How does a small helical protein hold on to a surface built largely from loops? The site on our target, a DUF1203 domain-containing protein, mixed tyrosines and aliphatic side chains with arginines and exposed backbone. A binder had to cover the greasy parts while making up for any water it stripped from the polar ones. Every structure and binding outcome here was predicted by computation, and none came from an assay.

The target sequence was: MTYRIRGLDPAQFADRFAMDGDALAATLSQRLTAPDEGYYPCRVSLKDAAPGEDVLLTNFTNHDPATPYRNAFAIYVRKNADEPAEFVDSLPPVLRGRPIALRGYSADGCLHRAALALADDVDPAIRALLDDPQIAYIDAHNAAYGCFAARVERYEGV

The starting minibinder, 70 residues long, was: QRPTLEEIVKFFEENQNSGEFTELFLEFMQKYGMGGEPEQVPELAKAYLKKYKAFLKTGDERALWKLFSQ

Folding the sequences together gives this model.
């Protein structure tokens, strides 16, 4: 079994990097320069922002099915992330070394099974969930704050 | 509204051996706007404490910071 994790398309955020003040706030967004302290995981490149990078904090709907399991919350996007990242059968940096809540959804967008993956358990937890044929895809969230990090799907072609 | 490294270290220094650690950790989470999935708080508290104890051995501030990723 092989899985794939892709970053978001940056085109949907591009105009917000040209906004400021009230115009930016109207998009439920803020900009900051990544400080030396903390982590700022980008959902496009699936890598943490480096200190000094421009970063967008924006509300993003990661899950919008016609069920009770819709979800939108704050995410970070790096200004300089020009292409969606792709990781096949491997974890991107944003899912490493931190607790990840995995939400396993059936094809109709209902939560079928969830797992809390602690530290180095993310890869085996993904595989255990995807061994269940009722799970069509996984949304990975940072466990403490609950922010969407990335979607995981079964992948053919390896 | 993230906690600083000093606030994180102080919380663990004061509370790591408490029999009420999970409850104190939940209060700490709420103070900094962290909710997560409520049913996962006990397991999350154990994972955070384990990571803090590793930090005491290694000094790896970056590993400690990753617990507070958004």
């Amino acid at each position: 079994m092989t899985y794939r994790i892709r970053g978001l398309d940056p085109a949907q955020f591009a105009d917000r990097f040209a906004m400021d003040g009230d115009a930016l706030a109207a998009t439920l967004s803020q900009r900051l320069t990544a400080p030396d302290e903390g982590y700022y995981p980008c959902r496009v490149s699936l890598k943490d922002a480096a200190p000094g990078e421009d970063v967008l904090l924006t509300n993003f709907t990661n899950h919008d099915p016609a069920t009770p399991y819709r979800n939108a919350f704050a995410i970070y996007v790096r200004k300089n992330a020009d292409e969606p990242a792709e990781f096949v059968d491997s974890l991107p940096p944003v899912l490493r070394g931190r607790p990840i809540a995995l939400r396993g959804y059936s094809a109709d967008g209902c939560l079928h099974r969830a797992a809390l993956a602690l530290a180095d358990d993310v890869d085996p937890a993904i595989r255990a969930l995807l061994d269940d044929p009722q799970i069509a895809y996984i949304d990975a969230h940072n466990a403490a704050y609950g922010c969407f990090a990335a979607r995981v799907e079964r992948y053919e072609g390896v | 509204q993230r906690p600083t490294l000093e606030e994180i270290v102080k919380f663990f220094e004061e509370n790591q051996n408490s029999g009420e650690f999970t409850e104190l950790f939940l209060e700490f989470m709420q103070k900094y706007g962290m909710g997560g999935e409520p049913e996962q708080v006990p397991e999350l508290a154990k994972a955070y404490l384990k990571k803090y104890k590793a930090f005491l051995k290694t000094g790896d501030e970056r590993a400690l910071w990753k617990l507070f990723s958004q």

Each design was built on and compared with the reference, meaning the best binder up to that point.

## Design 1: R62F

We begin in the binder's fourth helix, where R62 lay against target Y39. The binder bearing R62F was predicted to stick less well than the reference. It had no reliable pose, so we can only suspect that arginine's charge or hydrogen bonding mattered beside that tyrosine.

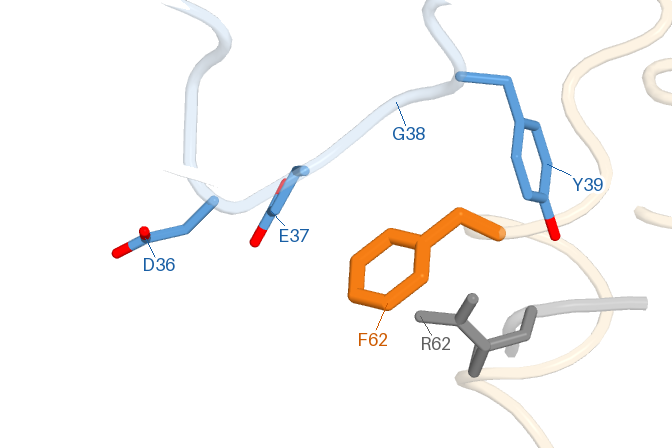
R62F is shown beside target E37, G38 and Y39, with the old side chain gray, the new one orange and the target's residues blue. These views use one predicted model apiece and draw its polar contacts as dashes; the text counts only contacts that most of the models share.

## Design 2: Q40N

Q40N shortened a side chain in the third helix that rested on target L116. The modelled interaction lost strength against the reference. The variant could not be placed with confidence, leaving the cause open.

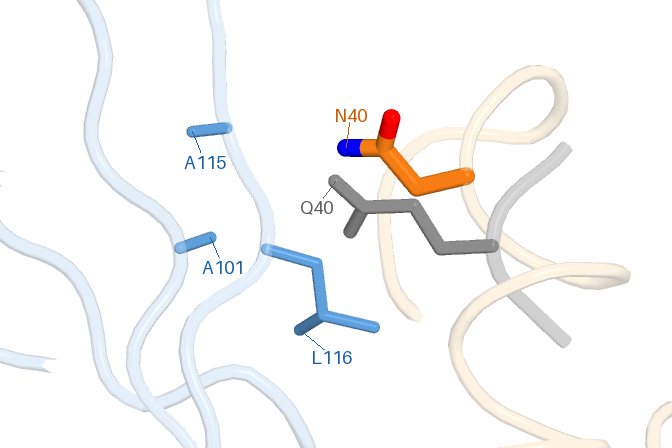
Q40N appears with target A101, A115 and L116.

## Design 3: M34L

Binder M34, in a loop, leaned on target A144 and Y145. With M34L, predicted affinity fell. No dependable pose emerged, but branched leucine may have fitted less easily than flexible methionine.

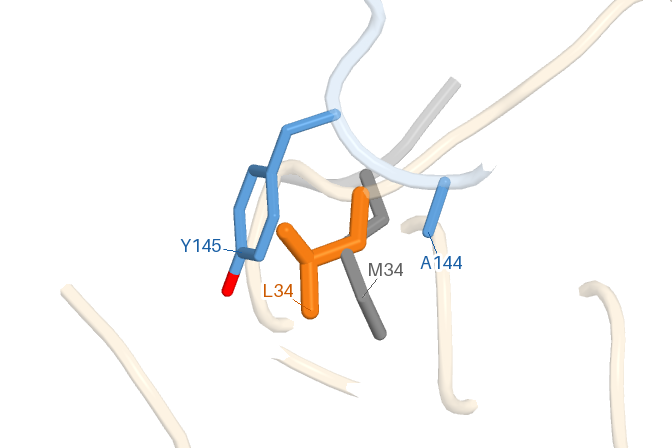
M34L is laid onto the earlier design's pose, beside target A144 and Y145.

## Design 4: E43F and Q70M

Binder E43 only grazed target L116 and L118. The terminal Q70 lay against target Y76 and Y145, hydrogen bonding to Y76 and, through its backbone, to R43 and N142. With E43F and Q70M together, computed affinity decreased. The pose was uncertain, and neither replacement could be blamed alone.

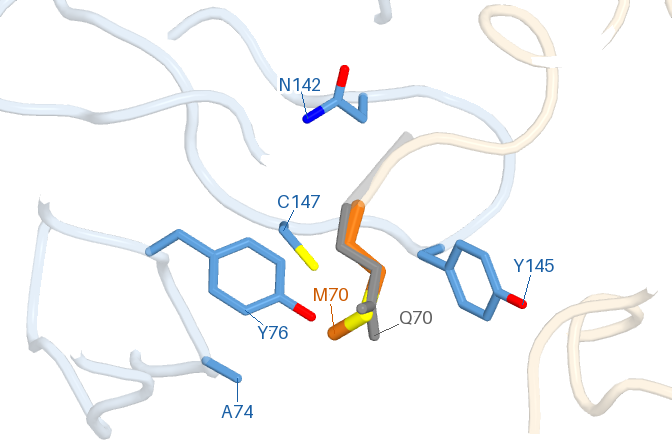
Q70M is shown among target Y76, N142 and Y145.

## Design 5: F68M

F68, in the binder's fourth helix, just brushed target Y145. The binder bearing F68M was expected to stick less well than the reference. No trustworthy pose explained this; perhaps the ring supported the binder's own fold.

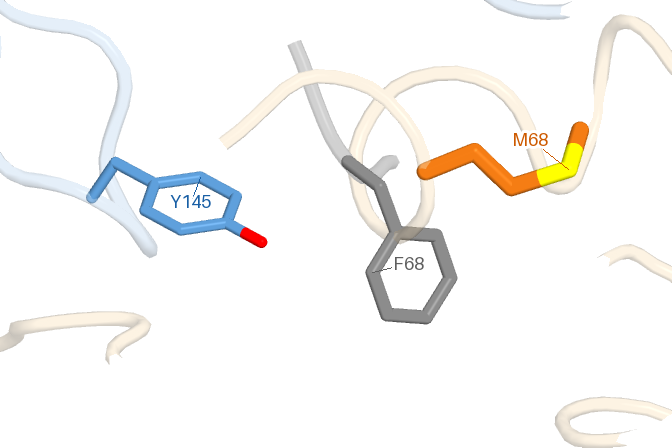
F68M is overlaid on the earlier design's pose near target Y145.

## Design 6: Q40A and A47Y

In the third helix, binder Q40 touched target L116, and binder A47 touched target L118. With Q40A and A47Y, the predicted interaction gained strength, and this became the reference. A40 made no steady contact, while Y47 spread across target P99, L118 and A119. Covering that nonpolar patch plausibly helped, although the replacements were not separated and hydrogen bonds shifted elsewhere too.

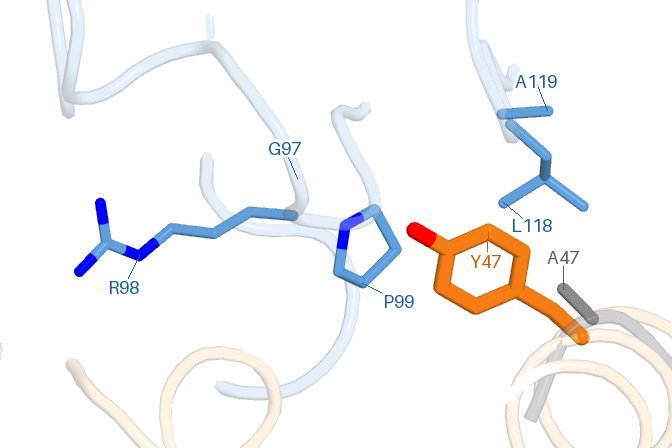
A47Y appears with target P99, L118 and A119.

## Design 7: G36P and Q70D

Binder G36 skimmed target A143 and A144. Binder Q70 now lay against target Y76, Y145 and C147, its backbone bonded to R43. With G36P and Q70D, predicted affinity rose sharply, and both were carried forward. Their contacts were unchanged and did not explain the gain. Proline may have stiffened the loop, or aspartate's charge may have suited nearby target R43.

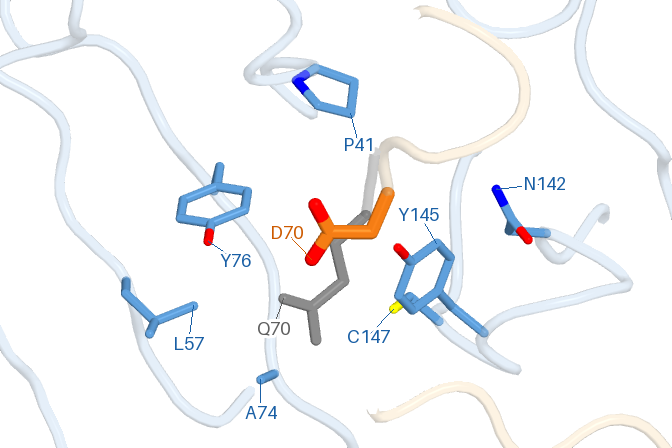
Q70D is shown among target Y76, N142, Y145 and C147.

## Design 8: G33W and E43F

Binder G33 hardly reached target Y145, while binder E43 now rested on target L116. With G33W and E43F, computed affinity decreased. W33 met target F73 and Y145, and F43 met target L118, but binder M34 lost its hold on target A144 and Y145. The added rings may have displaced more useful packing than they supplied.

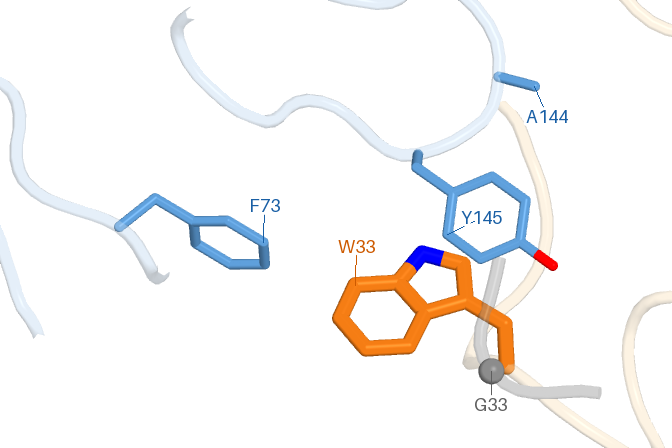
G33W appears beside target F73, A144 and Y145.

## Design 9: L44I

L44, in the binder's third helix, bridged target P99 and A143. The binder bearing L44I was predicted to stick less well than the reference. I44 kept only A143, suggesting that moving the branch toward the backbone put the proline out of reach.

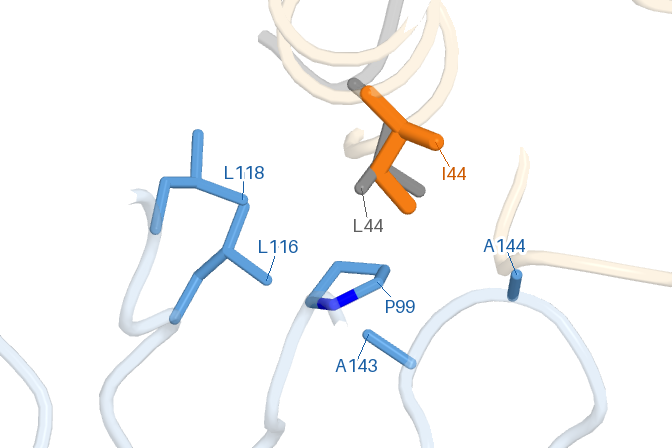
L44I is shown with target P99, L116, L118 and A143.

## Design 10: K66W

Binder K66, in the fourth helix, lay along target Y39 and R98, despite the latter's like charge, and hydrogen bonded to the backbone of target P93 and R96. With K66W, the modelled interaction lost much of its strength. W66 found no steady contact, and other contacts rearranged. Tryptophan probably could not stand in for a slender chain delivering an ammonium group to backbone carbonyls.

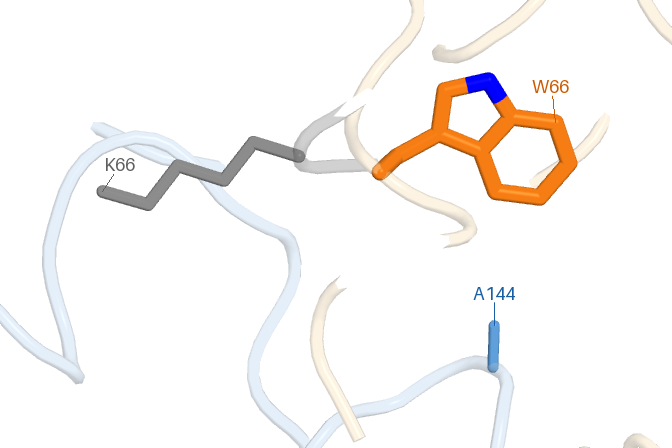
K66W is shown with target A144, the old binder laid onto the new pose.

## Design 11: M29F and L67Q

M29, in the binder's second helix, touched target A144, and binder L67 grazed target G97 and P99. With M29F and L67Q, predicted affinity fell steeply. F29 kept A144, and Q67 bonded to the backbone of G97. However, binder M34 and G35 lost their contacts with A144, and binder L44 left P99. Either replacement might have unsettled these neighbours.

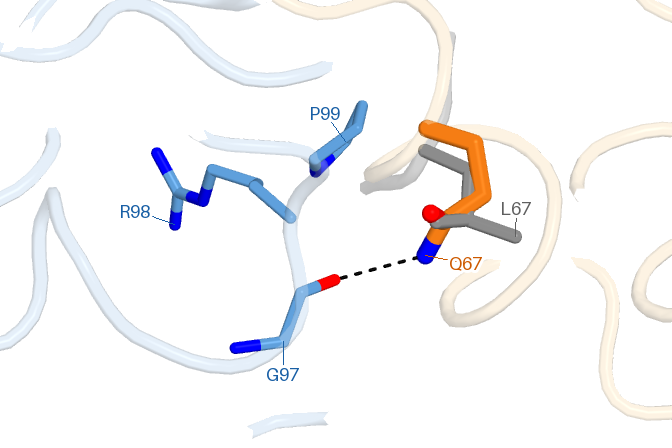
L67Q appears beside target G97, R98 and P99.

## Design 12: K66E

K66E reversed the charge of the lysine that sat beside target R98 and bonded to target P93 and R96. The variant's computed affinity decreased. E66 touched target G97 and made a backbone hydrogen bond to R98, but lost lysine's bonds and approached the acidic target D48. Apparently one repulsion was traded for another, and a carboxylate could not donate to those carbonyls.

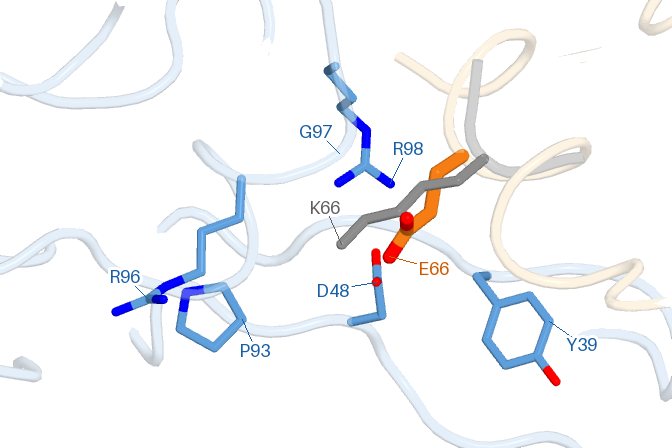
K66E is shown among target D48, P93, R96 and R98.

## Design 13: Y48H and K66R

Binder Y48 rested on target P99, while binder K66 held the backbone of target P93 and R96. The binder bearing Y48H and K66R was predicted to stick far less well than the reference. It had no reliable pose. Keeping the positive charge did not protect this pair, though either replacement could have caused the loss.

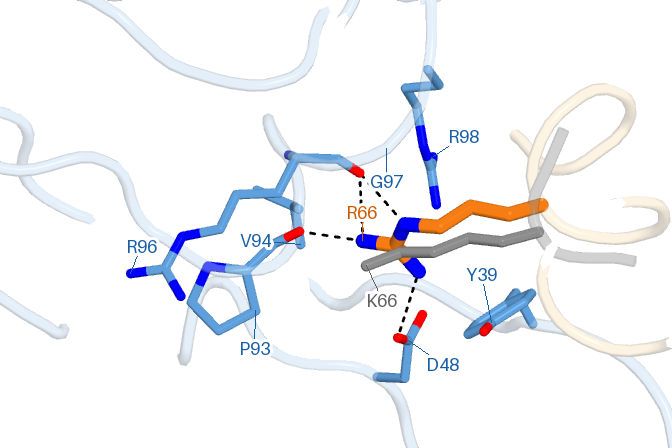
K66R appears with target Y39, P93, R96 and R98.

## Design 14: G35K

Binder G35, in the loop, shared a backbone hydrogen bond with target A144. With G35K, the modelled interaction gained strength, giving us a new reference. K35 kept that bond, added one to the backbone of target Y145, and lay against target F73. The benefit probably came from packing and backbone pairing, since no salt bridge appeared.

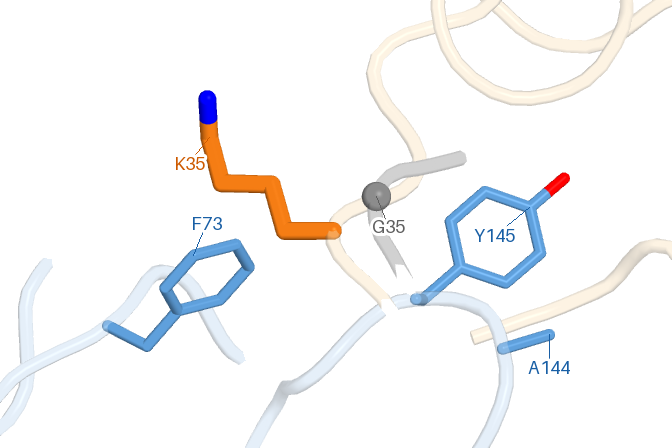
G35K is shown beside target F73, A144 and Y145.

## Design 15: A40Y

Binder A40 scarcely reached target L116. With A40Y, predicted affinity rose, and the replacement was kept. The new ring covered target A101 and L116, although binder Y47 lost target A119. Fuller contact with these strand residues was a plausible reason.

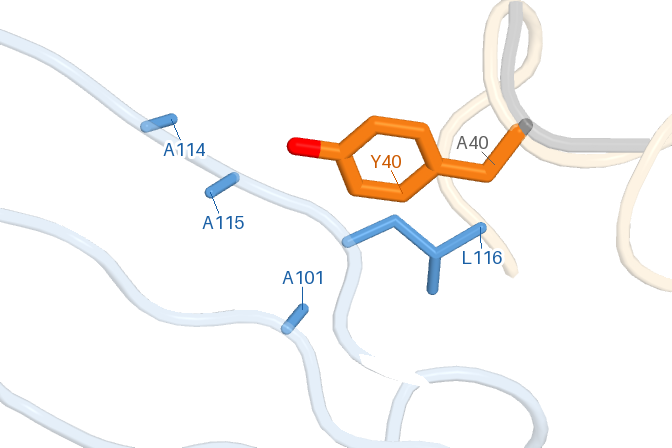
A40Y appears with target A101, A114, A115 and L116.

## Design 16: Y40D

Y40D exchanged that same ring, lying over target A101 and L116, for a short acid. Computed affinity was maintained, and the reference kept its tyrosine. D40 still touched L116, which binder L44 now reached too. Such repacking may have compensated, so an aromatic ring did not seem essential here.

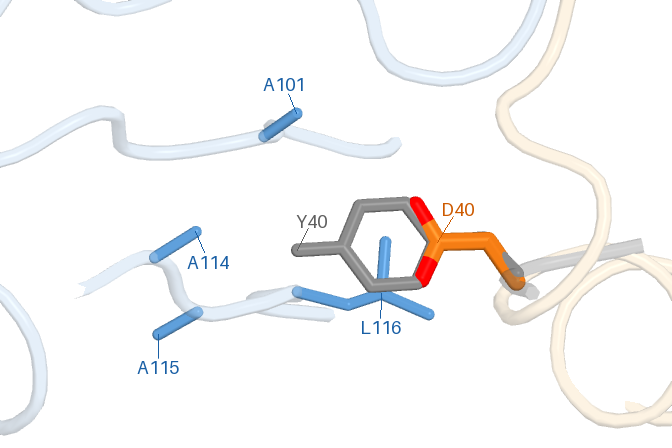
Y40D is shown beside target A101 and L116.

## Design 17: Y48R

Y48, in the binder's third helix, now spanned target P99 and A144. The binder bearing Y48R was predicted to stick far less well than the reference. R48 merely brushed A144, and binder S69 lost its backbone bond to target R98. A flexible, charged side chain was probably a poor cover for this nonpolar patch.

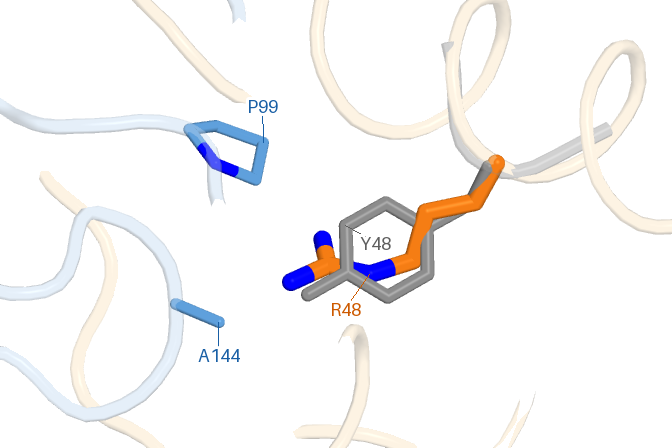
Y48R appears with target P99 and A144.

## What the predictions favored

The best binder overall was design 15, predicted to bind far better than the start. It carried G35K, G36P, Q40Y, A47Y and Q70D.

Its sequence was: QRPTLEEIVKFFEENQNSGEFTELFLEFMQKYGMKPEPEYVPELAKYYLKKYKAFLKTGDERALWKLFSD

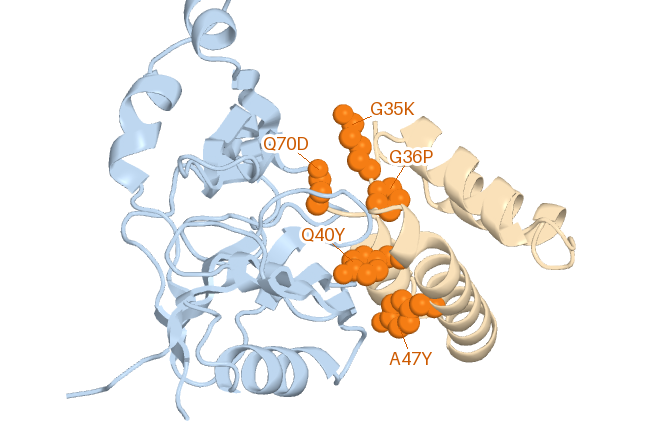
The final complex is shown with the target pale blue, the binder pale orange and the side chains that differ from the start as orange spheres.

So what did this target want? The predictions favored nonpolar cover around target P99, L118, A143 and A144, supplied by binder L44, Y48 and probably Y47. Shape mattered, since even isoleucine fell short at 44. Binder position 40 was less easily read: tyrosine beat alanine and aspartate matched tyrosine, yet asparagine had trailed glutamine in the starting design.

In the binder's loop, the predictions favored methionine at 34 and lysine at 35, whose backbone paired with target A144 and Y145. P36 and the terminal D70 brought a large gain, but were only tried together. In the fourth helix, the favored residues were R62 against target Y39, phenylalanine at 68, and especially K66, reaching the backbone of target P93 and R96.

The predictions argued against tryptophan or glutamate at binder position 66, arginine at 48, and combinations that added bulk while pulling the binder's loop off target A144.